Interviewer: The target is DNA-directed RNA polymerase III subunit RPC9 from Mycosphaerellaceae: MRMLDRTERELASEKYPYTKNPSAYSGDARKSAFQAFVLEAENVIQDALQDEWREKLQGMSREQIDKEFEPVQEMKCLTEPEMLMLYNHAPQCVEMLQPMIENCEERFTAEEQQMLVDVVVRVLRPDEVPSEG

The starting nanobody, numbered sequentially, is: QVQLVESGGGLVQAGGSLRLSCAASGFTLPINIMYWYRQAPGKEREWVAAIIINRNKTEYADSVKGRFTISRDNAKNTVYLQMNSLKPEDTAVYYCYVYKGRAYWGQGTQVTVSA

Folding the sequences together gives this model.
Amino acid sequence: MRMLDRTERELASEKYPYTKNPSAYSGDARKSAFQAFVLEAENVIQDALQDEWREKLQGMSREQIDKEFEPVQEMKCLTEPEMLMLYNHAPQCVEMLQPMIENCEERFTAEEQQMLVDVVVRVLRPDEVPSEG
Amino acid sequence: QVQLVESGGGLVQAGGSLRLSCAASGFTLPINIMYWYRQAPGKEREWVAAIIINRNKTEYADSVKGRFTISRDNAKNTVYLQMNSLKPEDTAVYYCYVYKGRAYWGQGTQVTVSA
């Protein structure tokens, strides 16, 4: 069994759009599944951050956003090596997640760390999550 | 009520073009990313393209890069997928998707590309 074969098998679950299926073993499908996971993980964190900042952002100029908000957004961006660690290991709890992310406890609140675990489970471990769950 | 509604699917000859639309309504908070997925008969649903709305940035699966373009109408809460140089392998039901606290899927629109 190939170590990186996890995406094709685990994402073929009937419970999530990235379900495992033998016919999905093309290299393009694996790369697309990783790209989709990256987008899902970024979406969860950036979406929550924007919702948290929603009222402040309404009163900010473009210059203020660039100066005050965008650095916070950037701090929460995971690097490609970090994304690969999450993708390959699929941590199921915050304690497993923390060593995969550089300066994790400085960059992410406890709540954000749990959100990352939740997206990992939802996307990469669909057999452990109810449909639409 | 939150809804995603796709339209624009149809039958087209190989090498042809189609433009799909996804209209989003009922969301109370801004949508950050809108996605296109597709599912061919006998295959699992696969990601096709995404637009990151607040950064006006687009991403594509390698299988469609250079042929498909995702775009957005700022005046309407609508995202488009322009599909050019269509191949029989592009035949699928195309879905738009948003994750905002939970998954939201459209009903899908059928695209059929004949040889």

Designer: All structures and binding outcomes here are computed predictions, not measurements.

Interviewer: What does L29Y do in the nanobody's CDR1 loop?

Designer: It is predicted to bind more weakly than the starting design. Leu29 rests against the target's Arg54. Tyrosine keeps that contact, adds a hydrogen bond to it and reaches Asp51, but the binder shifts. The extra contacts apparently don't compensate, so leucine stays.

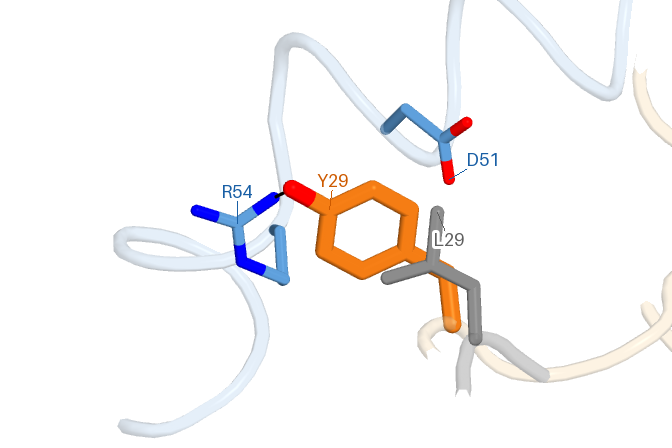
L29Y beside the target's Asp51 and Arg54, with the old side chain gray, the new one orange and target residues blue. Only one of the repeated predictions is pictured each time, with dashes for its possible hydrogen bonds; some don't hold up in repeat predictions, and the text doesn't count them.

Interviewer: And Y35I in CDR1 with N54S in CDR2?

Designer: The calculation strongly disfavors the pair. Tyr35 lies against the target's Leu39 and hydrogen-bonds to its backbone, while the binder's Asn54 only grazes Gln50 and Gln73. The mutant has no reliable placement. Isoleucine cannot supply that hydrogen bond, but either mutation could be responsible.

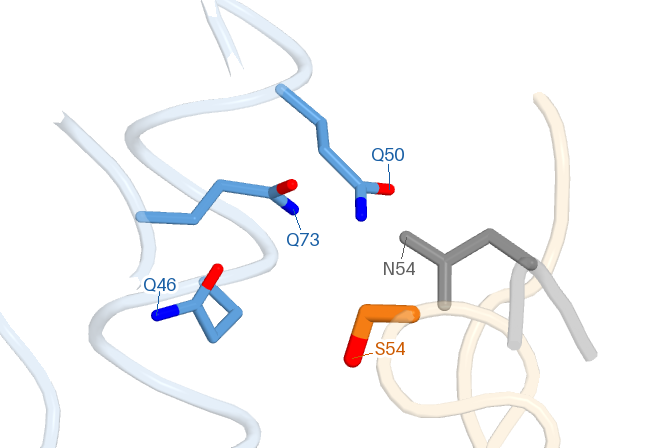
N54S laid onto the earlier pose, near the target's Gln46, Gln50 and Gln73.

Interviewer: What about N32G, in CDR1?

Designer: Predicted binding is much weaker. Asn32 only brushes the target's Asn43, Gln46, Asp47 and Gln50, yet with glycine no convincing complex forms. Such light contacts hardly explain it; glycine may loosen the loop.

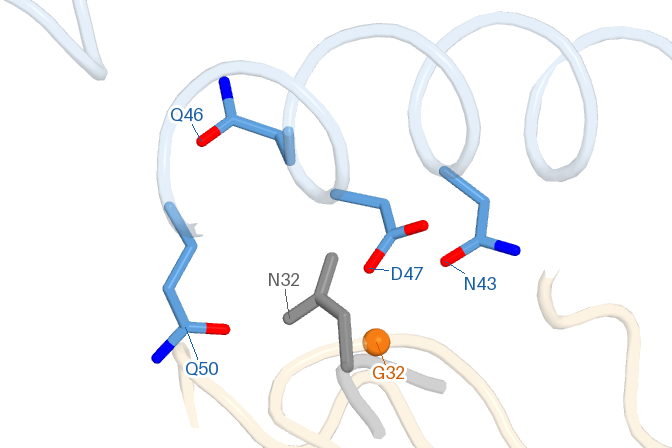
N32G near the target's Asn43, Gln46, Asp47 and Gln50.

Interviewer: Suppose N32Q comes with N54D?

Designer: This mutant is heavily disfavored by the calculation. Both asparagines touch the target lightly, and replacing them leaves the binding mode uncertain. Aspartate brings negative charge toward an acidic target, though its effect can't be separated from the longer glutamine's.

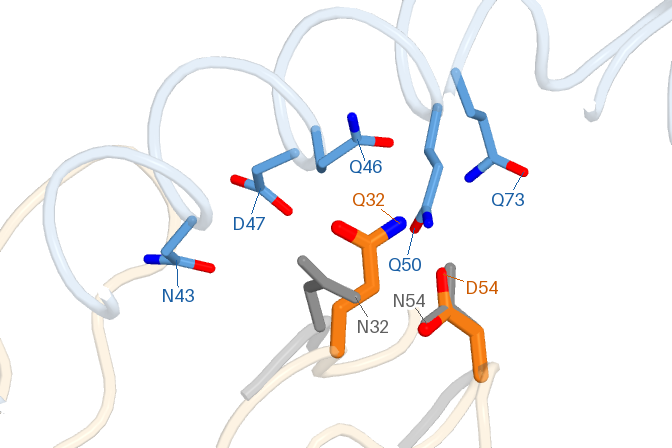
N32Q and N54D laid onto the earlier pose, near the target's Asn43, Gln46, Asp47, Gln50 and Gln73.

Interviewer: How does N32Y fare?

Designer: It is predicted to bind more tightly and becomes the best design so far. Where asparagine skimmed the helix, tyrosine packs against the target's Glu42, Asn43 and Gln46 and hydrogen-bonds to Glu42. A broad ring with a hydroxyl seems to suit this polar surface. The binder also repositions: its Asn54 and Lys100 gain hydrogen bonds to Gln73 and Gln50 respectively, and its Arg55 gains a salt bridge to Glu74.

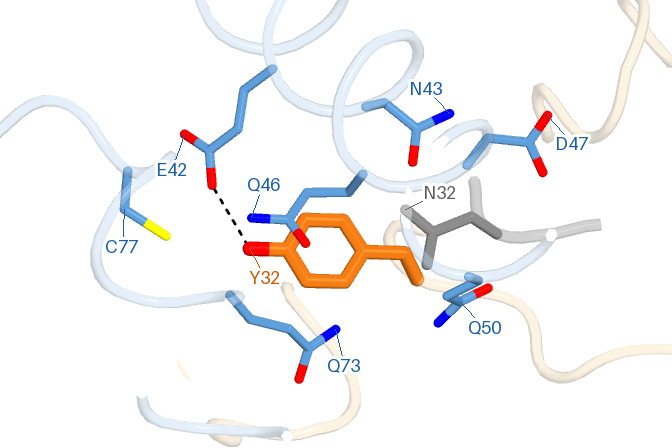
N32Y with target residues including Glu42, Asn43 and Gln46.

Interviewer: With Tyr32 in place, what does Y99L do in CDR3?

Designer: The calculation favors it, so it is carried forward. Tyr99 lies against the target's Asn43, Val44 and Asp47. Leucine packs against Glu40 and Asn43, preserving the backbone hydrogen bond to Asn43. The smaller side chain may fit more comfortably, even though Tyr35's packing on Leu39, the Glu74 salt bridge and Gly101's backbone hydrogen bond to Asp47 disappear.

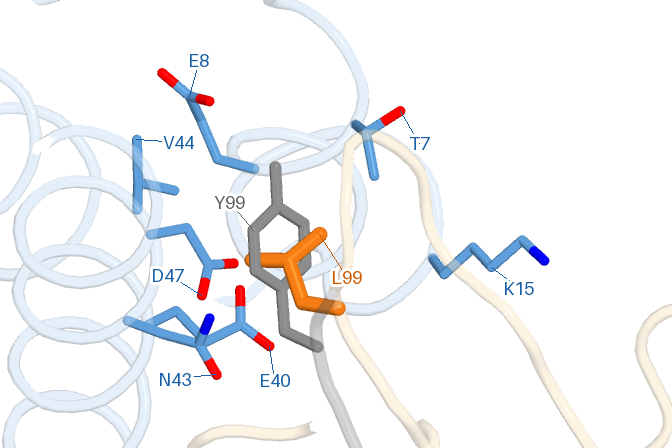
Y99L with target residues including Glu40, Asn43, Val44 and Asp47.

Interviewer: And I33Q, back in CDR1?

Designer: That is predicted to bind far more weakly than the best design so far. Ile33 sits against the target's Asn43, whereas the glutamine mutant finds no dependable pose. A compact, nonpolar side chain may be needed to seat the loop.

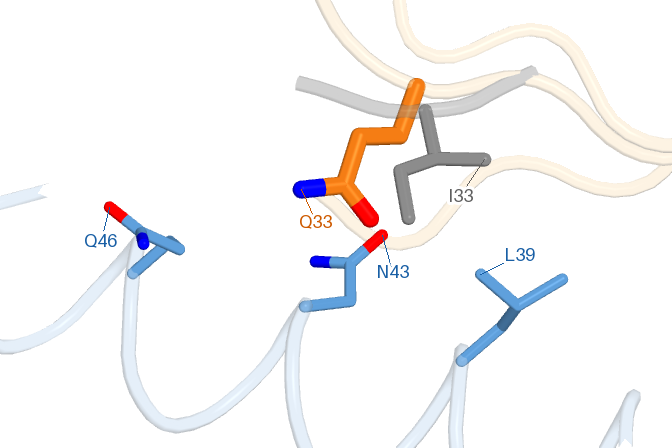
I33Q laid onto the earlier pose, near the target's Leu39, Asn43 and Gln46.

Interviewer: What happens with Y35R plus N54G?

Designer: Predicted binding tightens, and both mutations join the best design so far. Tyr35 contacts the target's Glu40 and hydrogen-bonds to Asn43 and the Leu39 backbone. Arginine keeps a bond to Asn43 and forms a salt bridge with Glu40. Gly54, like the asparagine, scarcely reaches Gln73. Elsewhere, the binder's Ile52 gains packing against Leu39, while its Tyr37 loses a hydrogen bond to Glu40. Charge pairing is a plausible explanation, but neither mutation is tested alone.

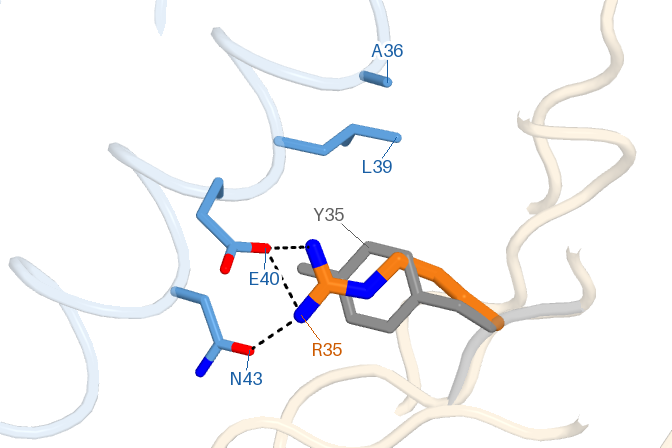
Y35R beside the target's Ala36, Leu39, Glu40 and Asn43.

Interviewer: How about Y32N together with A103P in CDR3?

Designer: The calculation disfavors them by a wide margin. Tyr32's ring and its hydrogen bond to the target's Glu42 are gone, and no clear pose emerges. Ala103 hardly meets the target's Glu10, but proline could distort CDR3, so both may contribute.

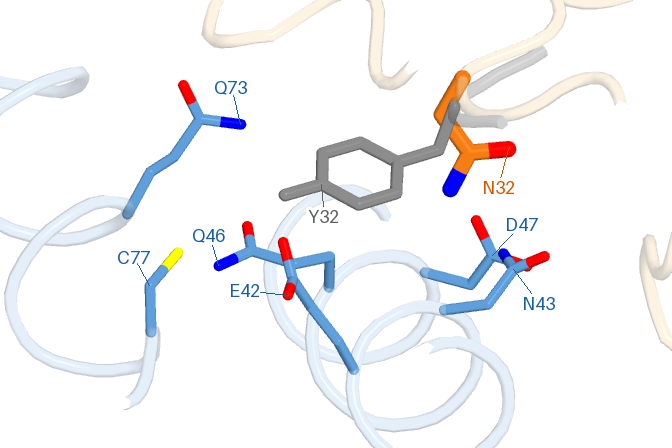
Y32N laid onto the earlier pose, with target residues including Glu42, Asn43 and Gln46.

Interviewer: And Y32E alone?

Designer: It is expected to bind much more weakly. Tyrosine's contacts with Glu42, Asn43 and Gln46 give way to an uncertain arrangement. Glutamate lacks the ring and would probably be repelled by the target's Glu42 and Asp47.

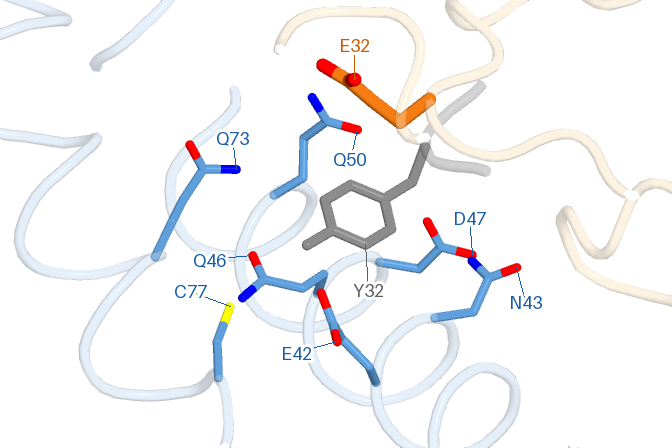
Y32E laid onto the earlier pose, with target residues including Glu42, Gln46 and Asp47.

Interviewer: What if L29Y is paired with G54L?

Designer: This mutant is strongly disfavored by the calculation. It replaces the leucine against the target's Arg54 and adds bulk near Gln73, and cannot be placed reliably. L29Y alone was disfavored earlier, but Leu54's share is unknown.

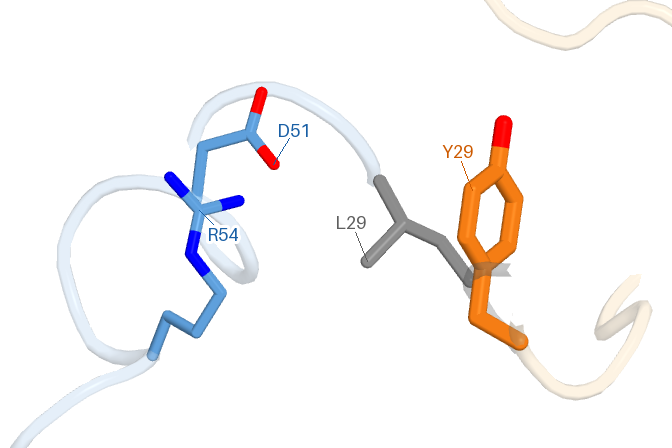
L29Y laid onto the earlier pose, beside the target's Asp51 and Arg54.

Interviewer: What about R55K in CDR2 with L99Y?

Designer: Together they are predicted to bind more weakly. Arg55 forms a salt bridge with the target's Glu42 and touches Cys77; lysine, despite its matching charge, holds no lasting contact. Tyr99 trades leucine's contacts with Glu10 and Glu40, and the backbone bond to Asn43, for packing against Val44 and Arg122, while still touching Asn43. The binder shifts and its Lys100 gains a salt bridge to Asp51, apparently too little to offset the losses at either position.

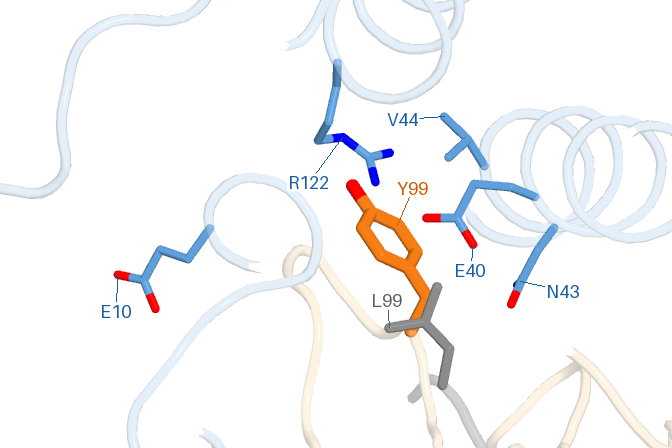
L99Y among the target's Glu10, Glu40, Asn43, Val44 and Arg122.

Interviewer: And L29E with I33D?

Designer: Much weaker binding is predicted. Leu29 packs against the target's Arg54, and Ile33 against Leu39 and Asn43; with both made acidic, no credible pose remains. Glutamate might pair with Arg54, but burying aspartate beside Leu39 is probably costly.

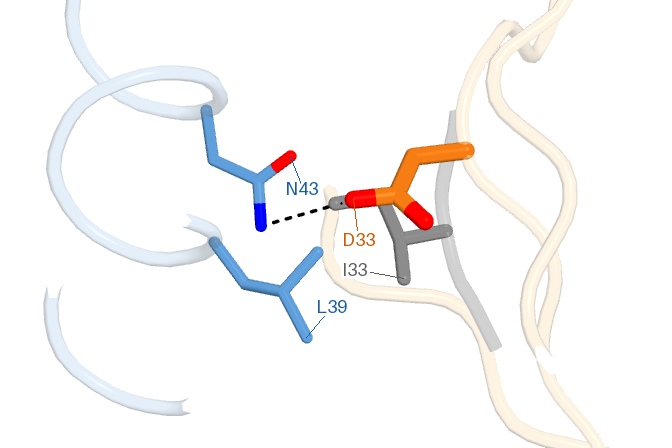
I33D beside the target's Leu39 and Asn43.

Interviewer: How does L29F do with G101N in CDR3?

Designer: The calculation sharply disfavors the combination, leaving its placement unresolved. A ring replaces the leucine at the target's Arg54, and asparagine replaces a glycine that just skirts Arg6, Glu10 and Asp47. Crowding at either site is possible.

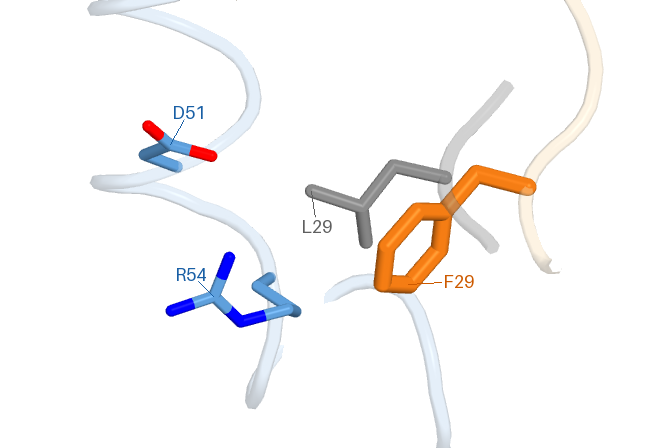
L29F laid onto the earlier pose, beside the target's Asp51 and Arg54.

Interviewer: What does E59N do in CDR2?

Designer: It is predicted to bind far more weakly. Glu59 packs against the target's Leu39, which the shorter asparagine hardly reaches. The binder moves, and Leu99 loses contact with Glu40, although Lys100 gains a hydrogen bond to Gln50. Side-chain length may matter here.

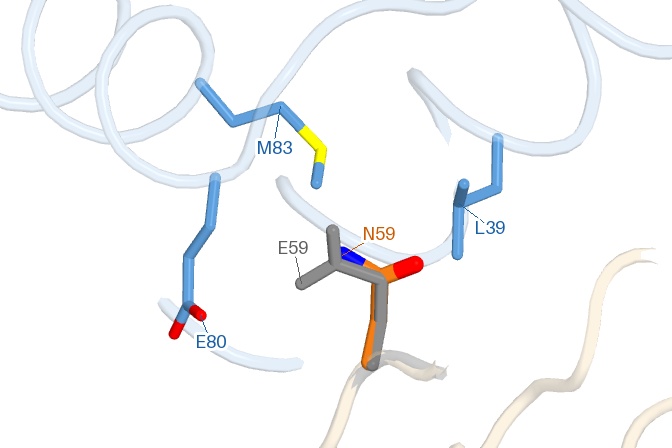
E59N with the old binder laid onto the new pose, near the target's Leu39, Glu80 and Met83.

Interviewer: Which design comes out best overall?

Designer: The one carrying N32Y, Y35R, N54G and Y99L, predicted to bind much more tightly than the start: QVQLVESGGGLVQAGGSLRLSCAASGFTLPIYIMRWYRQAPGKEREWVAAIIIGRNKTEYADSVKGRFTISRDNAKNTVYLQMNSLKPEDTAVYYCYVLKGRAYWGQGTQVTVSA

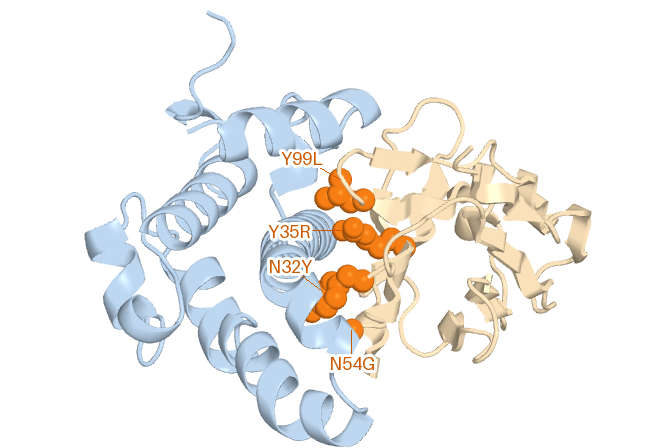
The final complex, with the target pale blue, the binder pale orange and side chains differing from the start as orange spheres.

Interviewer: So what does this target want from a binder?

Designer: The predictions favor covering the helical stretch from Leu39 to Asp47. The binder's Ile33, Trp47, Ile52 and Glu59 pack around Leu39, while Arg35, Arg55 and Lys100 pair with the target's Glu40, Glu42 and Asp47 respectively. Tyrosine at 32 supplies a ring and a hydrogen bond, Tyr97 bonds to Glu40, and leucine is preferred to tyrosine at 29 and 99. The calculations argue against glycine or acid at 32, polar replacements at 33 and shortening Glu59 to asparagine. Lysine at 55 also looks unpromising, though it appears only alongside another mutation.